# Designing a minibinder for an AA1-like domain

A tyrosine on one of the target's strands offers a binder two kinds of grip: a backbone to pair with and an aromatic ring to lean against. Around it lie more tyrosines, some valines and a scattering of charged side chains. The target is an AA1-like domain-containing protein from the Mollisiaceae, and the starting design is a 69-residue minibinder.

Target sequence: MRFSTISAIALPILSSFALADDTVTVSDLTVRNINSTIYSVSFSVANTTCSASQPTAVVVCGDSPYRFYIEENSLDSYNLTIYEQTGVAVGLYKEQEVSTICRAGPTGATDYVCQSFSNSTFTLTFDGQ

Starting design: GRWYGDDEPESETVPPAEAAAVAARFRARMEAELVRLRAENPDKEIEVKVKLIQRKDRVTVIALNEVLN

The predicted pose of the binder on its target:
């Protein structure tokens, strides 16, 4: 909402503040899976790169408001939880399955590189839907 | 979902034998914080959520205070 001299505000957006949903796109999920263990993971969310080696708990994505947790459902299917801090002590989160296609990795029979082939839209809402 | 509380969901990954103790510790801390959160946000319904995720020989415990309305 932004828009004229007296306006000069007009910035963005009408509404208030609380309870706004957010929608972010997760792209380029790449998981290296060795011996049924996530050896590394990377992906982009809202222009932020998230990555980790051997992620075992919730990981903070650099200096961004995003964090993630990932667990394997099967070799080609991962549950990815995206957390977004939206204020000092408040945030949103969504857990969602992301499917991958896996290829042989560089170090042998139990090494796989699994990649998503399409973007996944995560709708972060207060009701978890 | 939506959480309230200090900056981040708490998480820790431990051997299965320790998971119940870690979950209890996280729940106690979240419940202590919940008293303040309810006082500061009387119109909100807030619930402690603790999730345990088992993988091979480890359990990851993740806890937060979730706002339901």
């Amino acid at each position: 909402m932004r828009f004229s001299t007296i306006s000069a505000i007009a910035l963005p957006i009408l509404s208030s503040f609380a309870l706004a949903d957010d929608t972010v796109t997760v792209s380029d999920l790449t998981v290296r899976n060795i011996n049924s263990t996530i050896y590394s993971v990377s992906f982009s969310v809202a222009n932020t790169t998230c990555s980790a080696s051997q992620p075992t708990a919730v990981v903070v994505c650099g200096d961004s408001p995003y964090r993630f947790y990932i667990e394997e459902n099967s070799l080609d299917s991962y549950n990815l939880t995206i957390y977004e801090q939206t204020g000092v002590a408040v945030g949103l989160y969504k857990e969602q399955e992301v499917s991958t296609i896996c290829r042989a990795g560089p170090t042998g029979a139990t090494d796989y590189v699994c990649q998503s082939f399409s973007n996944s839209t995560f709708t972060l809402t207060f009701d978890g839907q | 979902g939506r959480w309230y509380g200090d900056d981040e969901p708490e998480s820790e990954t431990v051997p299965p034998a320790e998971a119940a103790a870690v979950a209890a510790r996280f729940r106690a801390r979240m419940e202590a914080e919940l008293v303040r959160l309810r006082a500061e946000n009387p119109d909100k319904e807030i619930e402690v959520k603790v999730k345990l995720i088992q993988r091979k020989d480890r359990v990851t415990v993740i806890a937060l205070n979730e706002v339901l309305n």

All structures and changes in binding here come from computation, not measurement. Each trial makes substitutions in the binder and is compared with the best design so far.

## Trial 1: Glu8 and Arg55

Are glycine in place of Glu8 and lysine in place of Arg55 harmful or helpful to the complex? Glu8 rests against target Arg67, while Arg55 only grazes target Pro55, Thr56, Tyr69 and Ile70.

Prediction: Very helpful, and both are carried forward.

Lys55 hydrogen-bonds to the backbone of target Glu72. Gly8 makes no lasting contact, but binder Pro9 now meets Arg67, while binder Asp7 loses a hydrogen bond to target Gln85. The loop may settle better with glycine, though this trial cannot divide the credit.

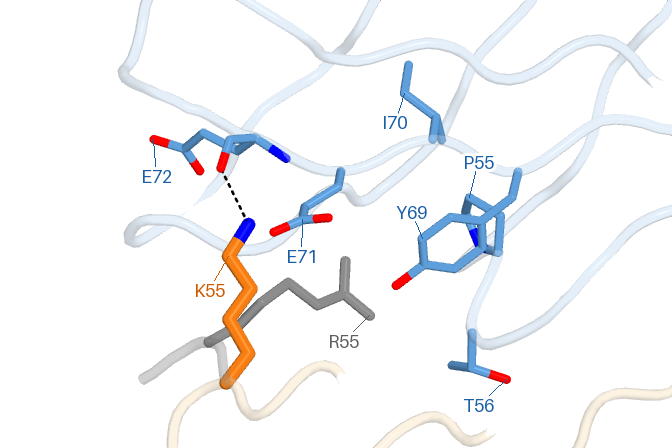
Lysine in place of Arg55, with the old side chain gray, the new one orange, and target residues including Tyr69 and Glu72 blue. Dashes in these pictures mark polar contacts in a single prediction; the text goes by what most predictions agree on, which may be fewer bonds.

## Trial 2: Asn41

Does methionine in place of Asn41 enhance binding? This loop asparagine has no consistent contact with the target.

Prediction: No, it greatly reduces binding.

Methionine finds no lasting partner either, so the contacts do not explain the drop.

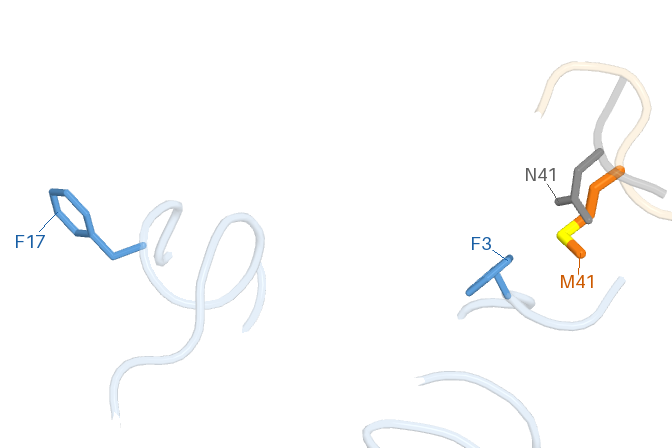
Methionine in place of Asn41, shown with target Phe3 and Phe17.

## Trial 3: Ser11

Is binding preserved with threonine in place of Ser11? The serine, on the binder's second strand, touches target Val58 and hydrogen-bonds to its backbone.

Prediction: No, it is sharply reduced.

Threonine still touches Val58 but loses the hydrogen bond, and binder Thr13 no longer nestles against target Thr56. The extra methyl group probably keeps the hydroxyl from lining up.

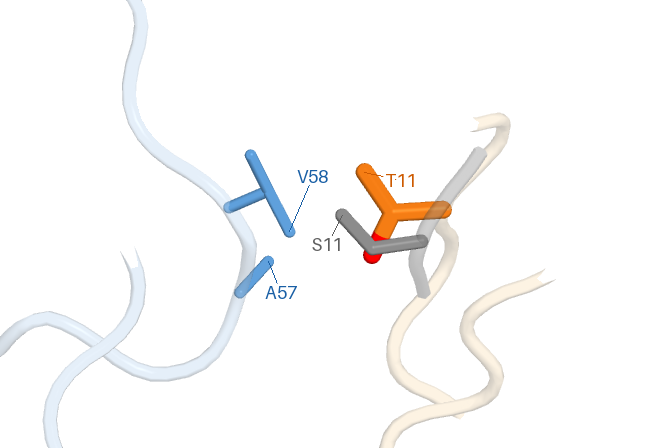
Threonine in place of Ser11, beside target Ala57 and Val58.

## Trial 4: Gly1

Which way does affinity move with valine in place of Gly1? The glycine makes backbone hydrogen bonds with target Tyr93 and Thr125.

Prediction: Steeply downward.

Valine keeps the Tyr93 bond and leans on that residue, but the Thr125 bond goes, as does the contact between binder Arg2 and target Leu92. Branching so close to the backbone may unsettle the strand's tip.

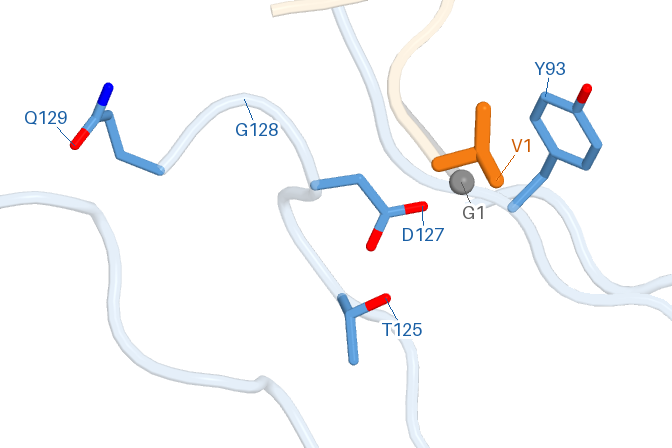
Valine in place of Gly1, near target Tyr93, Thr125 and Asp127.

## Trial 5: Ser11

Is it true that methionine in place of Ser11 would leave binding unaffected? Serine's hydroxyl bonds to the backbone of target Val58.

Prediction: No, binding would drop heavily.

The variant has no reliably modelled position on the target. Methionine lacks a hydroxyl and is probably too long for this spot.

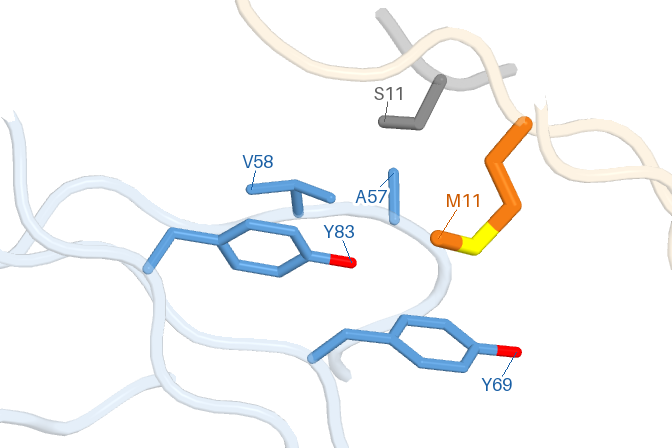
Methionine in place of Ser11, with target Ala57, Val58, Tyr69 and Tyr83.

## Trial 6: Lys55

Does arginine in place of Lys55 improve complementarity? The lysine hydrogen-bonds to the backbone of target Glu72.

Prediction: No, binding is about the same, so lysine stays.

Arginine lies against Glu72 and forms a salt bridge with it. Either positive side chain seems to suit this acidic neighbor, which suggests that Gly8 supplied most of the predicted gain in trial 1.

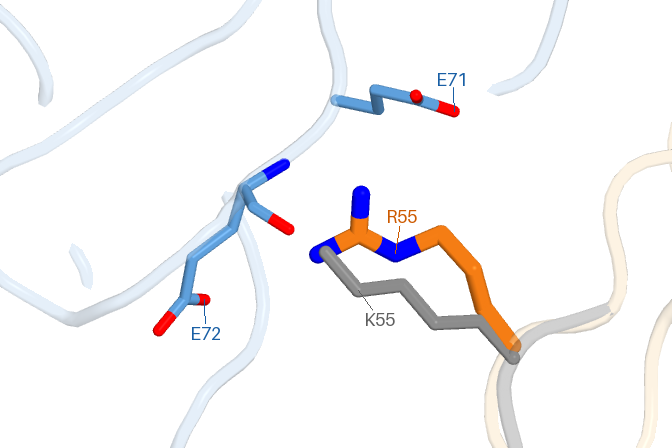
Arginine in place of Lys55, beside target Glu71 and Glu72.

## Trial 7: Asp6

Is leucine in place of Asp6 harmful or helpful? This loop aspartate just brushes target Val88 and Ala89.

Prediction: Harmful.

Leucine only skims Ala89. It likely leaves a greasy side chain in water, where aspartate is more comfortable.

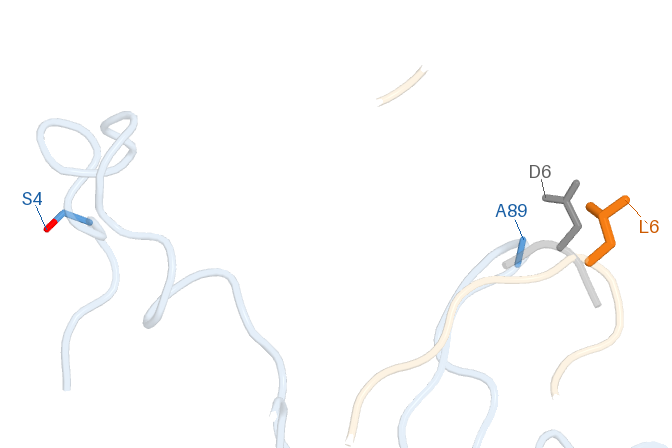
Leucine in place of Asp6, shown with target Ser4 and Ala89.

## Trial 8: Tyr4

Does phenylalanine in place of Tyr4 enhance binding? The tyrosine, on the first strand, sits against target Phe17 and Val90.

Prediction: No, it reduces binding.

Phenylalanine keeps only Val90, which binder Arg2 now touches too. The deleted hydroxyl had no modelled bond to the target, so the cause is unclear.

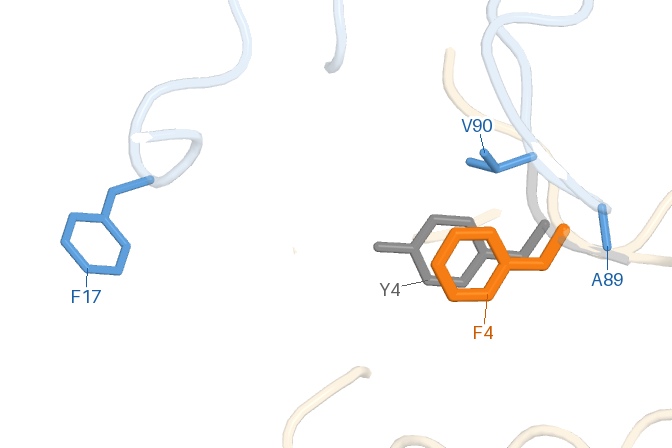
Phenylalanine in place of Tyr4, with target Phe17, Ala89 and Val90.

## Trial 9: Thr13 and Asn41

Is binding preserved with lysine in place of Thr13 and valine in place of Asn41? Thr13 touches target Thr56 and hydrogen-bonds to its backbone, while Asn41 has no regular partner.

Prediction: No, it is reduced.

Lys13 keeps threonine's contacts, and Val41 gains none. Trial 2 casts suspicion on a hydrophobic residue at 41, but either substitution could be responsible.

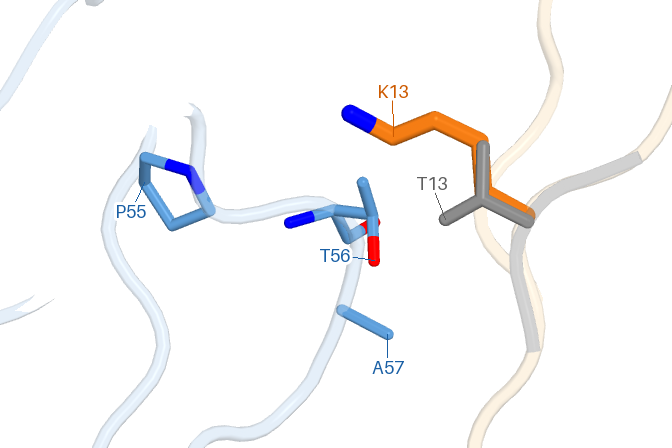
Lysine in place of Thr13, near target Pro55, Thr56 and Ala57.

## Trial 10: Thr13

Which way does affinity move with histidine in place of Thr13? Here the threonine's grip on target Thr56 is the only thing being varied.

Prediction: Upward, and His13 joins the best design so far.

Histidine keeps both the contact and the backbone hydrogen bond, and binder Thr60 now reaches target Ala57. A flat, polar ring may seat the binder more snugly against this target loop.

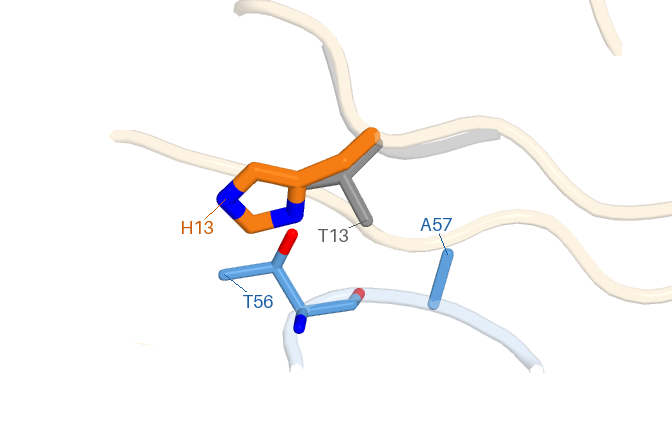
Histidine in place of Thr13, beside target Thr56 and Ala57.

## Trial 11: Gly8

Is it true that glutamate in place of Gly8 would leave binding unaffected? The glycine makes only glancing contact with target Arg67.

Prediction: No, binding would drop.

Despite its opposite charge, glutamate merely grazes Arg67, and binder Pro9 trades that arginine for target Val58. Together with trial 1, this suggests that glycine helps by letting the loop bring Pro9 against Arg67.

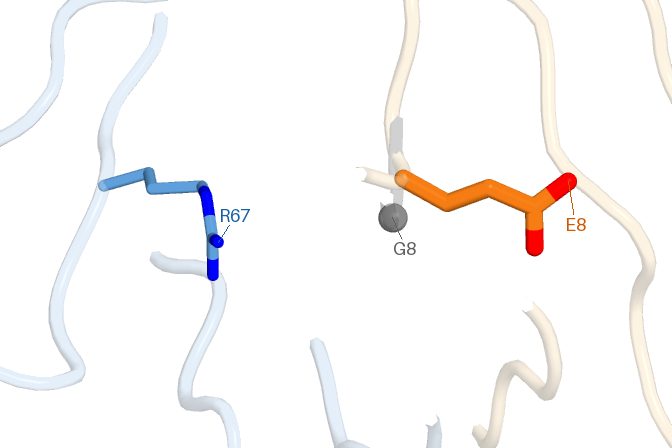
Glutamate in place of Gly8, near target Arg67.

## Trial 12: Thr60

Does proline in place of Thr60 improve complementarity? This fourth-strand threonine hydrogen-bonds to the backbone of target Thr56 and touches target Ala57 and Tyr69.

Prediction: No, binding worsens greatly.

No dependable bound arrangement emerges. Proline has neither a hydroxyl nor a backbone NH, so it probably costs the hydrogen bond and distorts the strand.

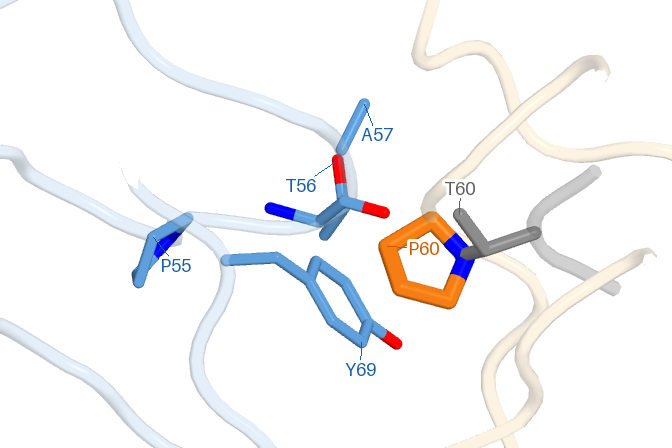
Proline in place of Thr60, laid onto the earlier design's pose near target Thr56, Ala57 and Tyr69.

## Trial 13: Tyr4

Is isoleucine in place of Tyr4 harmful or helpful? In the best design so far, the tyrosine rests on target Val90.

Prediction: Helpful, and Ile4 is kept.

Isoleucine holds on to Val90, while binder Arg2 loses touch with target Phe126. With no new contact to credit, the gain may come from a compact, branched side chain that favors a strand and fits the valine better than a ring does.

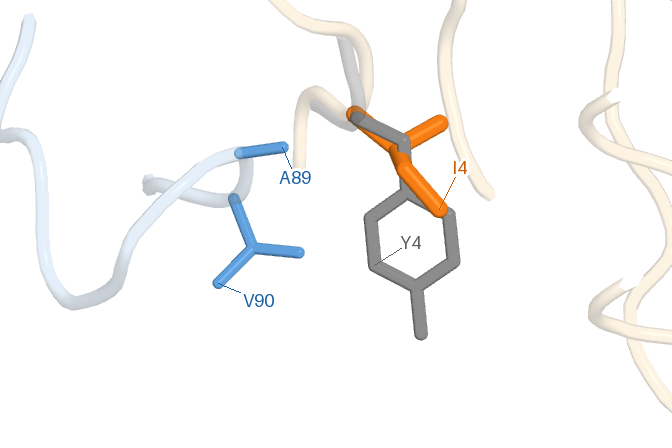
Isoleucine in place of Tyr4, beside target Ala89 and Val90.

## Trial 14: Ile4 and Lys56

Do phenylalanine in place of Ile4 and isoleucine in place of Lys56 enhance binding? Ile4 contacts target Val90. Lys56 touches target Ser36 and hydrogen-bonds to target Thr37 and the backbone of Asn35.

Prediction: No, they reduce it severely.

Phe4 still meets Val90, but Ile56 loses all of lysine's contacts, and binder Lys55 loses a salt bridge with target Glu72. Phenylalanine was already disfavored in trial 8, so both substitutions may contribute.

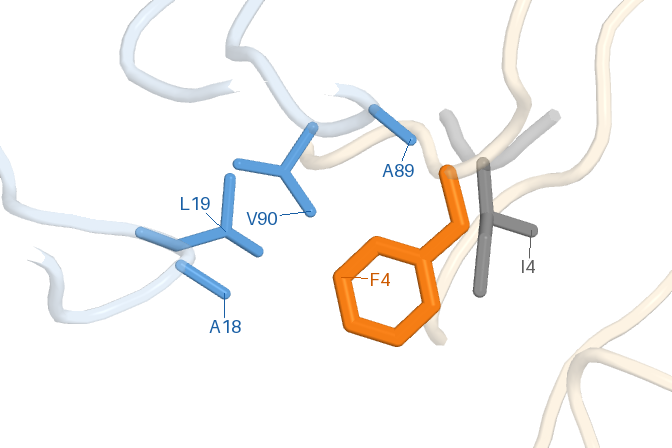
Phenylalanine in place of Ile4, with target Leu19, Ala89 and Val90.

## Trial 15: Ser11 and His13

Is binding preserved with histidine in place of Ser11 and phenylalanine in place of His13? Ser11 touches target Ala57 and Val58, His13 touches target Thr56, and each hydrogen-bonds to the target's backbone.

Prediction: No, it is much reduced.

Both new rings touch the same residues, but both hydrogen bonds vanish. The binder's Pro9 also leaves target Arg67, and its Lys55 loses the Glu72 bridge. Bulk seems a poor replacement for polar anchors, though the two effects cannot be separated.

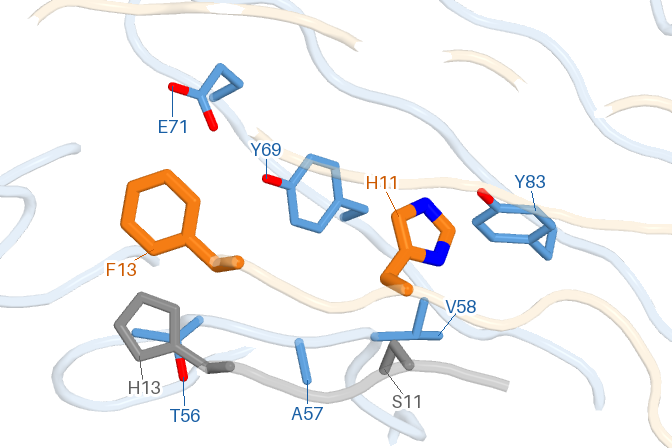
Histidine in place of Ser11 and phenylalanine in place of His13, near target Thr56, Ala57 and Val58.

## Trial 16: Arg2

Which way does affinity move with isoleucine in place of Arg2? The arginine lies along target Leu92.

Prediction: Nowhere much, so arginine stays.

Isoleucine touches target Leu19 instead. Binder Lys44 and Val67 pick up target Phe17, while Ile4 slips off target Val90. These gains and losses may cancel.

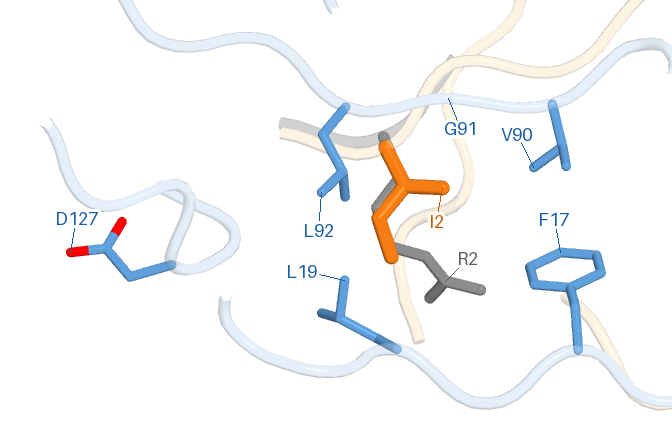
Isoleucine in place of Arg2, with target Phe17, Leu19, Val90 and Leu92.

## Trial 17: Gly1

Is it true that glutamate in place of Gly1 would leave binding unaffected? Glycine now pairs its backbone with target Tyr93.

Prediction: Yes, essentially unaffected, and glycine stays.

Glutamate keeps that bond, leans on Tyr93 and adds a backbone bond with target Asp127, whose negative charge may offset the benefit. The position evidently has room for a side chain, so valine's trouble was perhaps its shape.

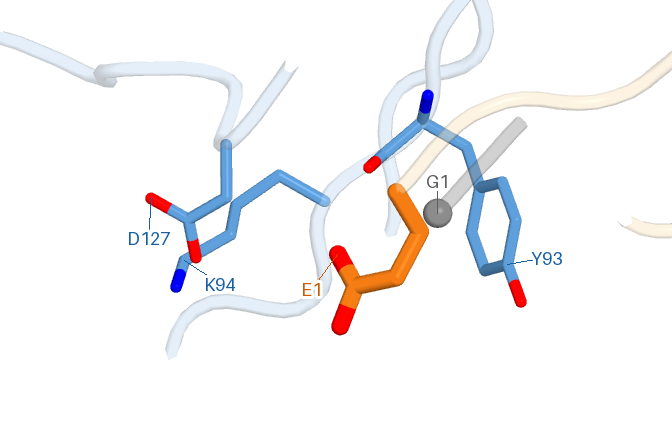
Glutamate in place of Gly1, near target Tyr93, Lys94 and Asp127.

## Trial 18: Arg2

Does lysine in place of Arg2 improve complementarity? The arginine's contact is with target Leu92.

Prediction: No, binding is about unchanged, and arginine remains.

Lysine touches the same leucine, presumably through its similar hydrocarbon stem.

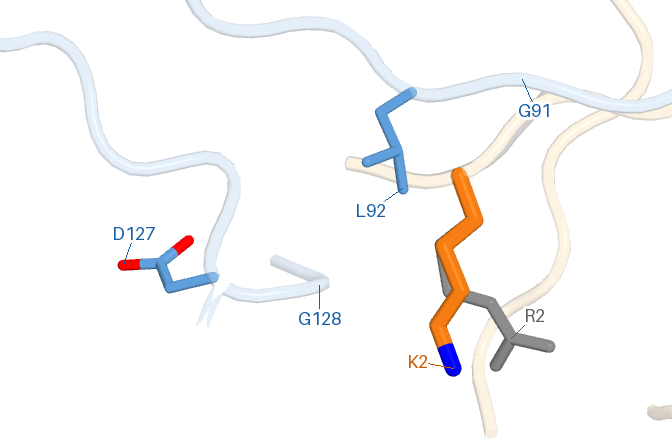
Lysine in place of Arg2, with target Gly91, Leu92 and Asp127.

## Trial 19: Lys51

Is arginine in place of Lys51 harmful or helpful? This third-strand lysine forms a salt bridge with target Glu95.

Prediction: Neither; it is roughly neutral, so lysine stays.

Arginine bridges to target Glu71 as well as Glu95. The added pairing may be worth little because water competes for surface charges.

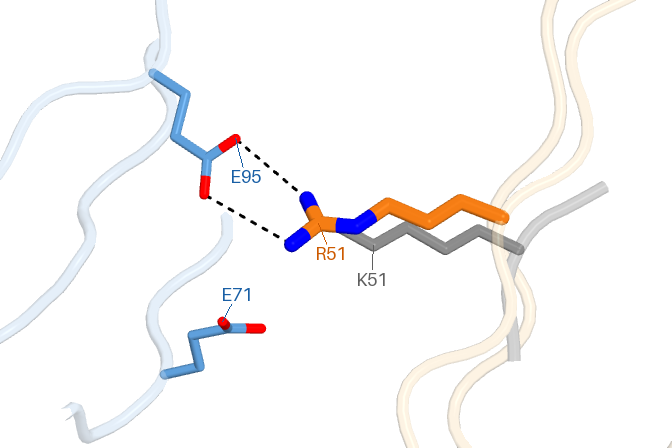
Arginine in place of Lys51, with target Glu71 and Glu95.

## The best design

The best design comes from trial 13 and carries Ile4, Gly8, His13 and Lys55. It is predicted to bind far better than the starting design, with a confidently modelled interface.

Final design: GRWIGDDGPESEHVPPAEAAAVAARFRARMEAELVRLRAENPDKEIEVKVKLIQKKDRVTVIALNEVLN

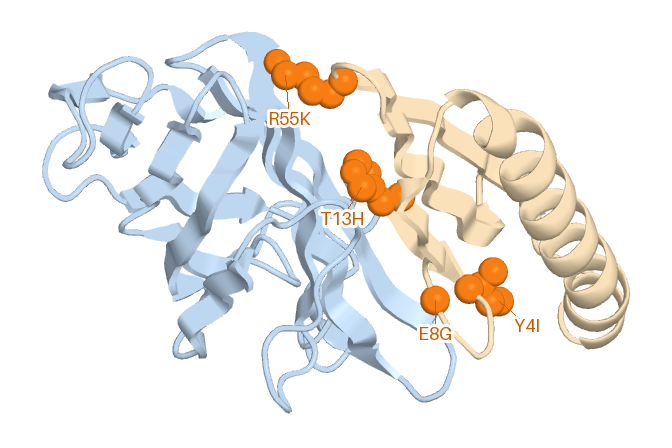
The whole final complex, with the target pale blue, the binder pale orange and the side chains that differ from the start as orange spheres.

## What this target wants

The predictions favor a first strand that pairs with the target's backbone from Ala89 to Tyr93. Binder Trp3 spreads across this stretch, while Ile53, Ile62, Leu64 and Glu66 cover target Tyr69 and Tyr93, though none of these was varied. Against target Val90, position 4 does best with isoleucine, and glycine at 8 appears to help Pro9 reach target Arg67.

Along the target's backbone from Thr56 to Val58, the predictions favor well-fitted hydrogen-bonding side chains: a small serine at 11, histidine at 13 and threonine at 60. Either lysine or arginine serves at 51 and 55, facing the target's glutamates. Lys56 looks worth keeping for its polar contacts, although it was never changed alone. Position 2 is forgiving, and position 1 accepts glycine or glutamate.

The computed results argue against anything larger than serine at 11, proline at 60, valine at 1, phenylalanine at 4, glutamate at 8, and greasy side chains at loop positions 6 and 41.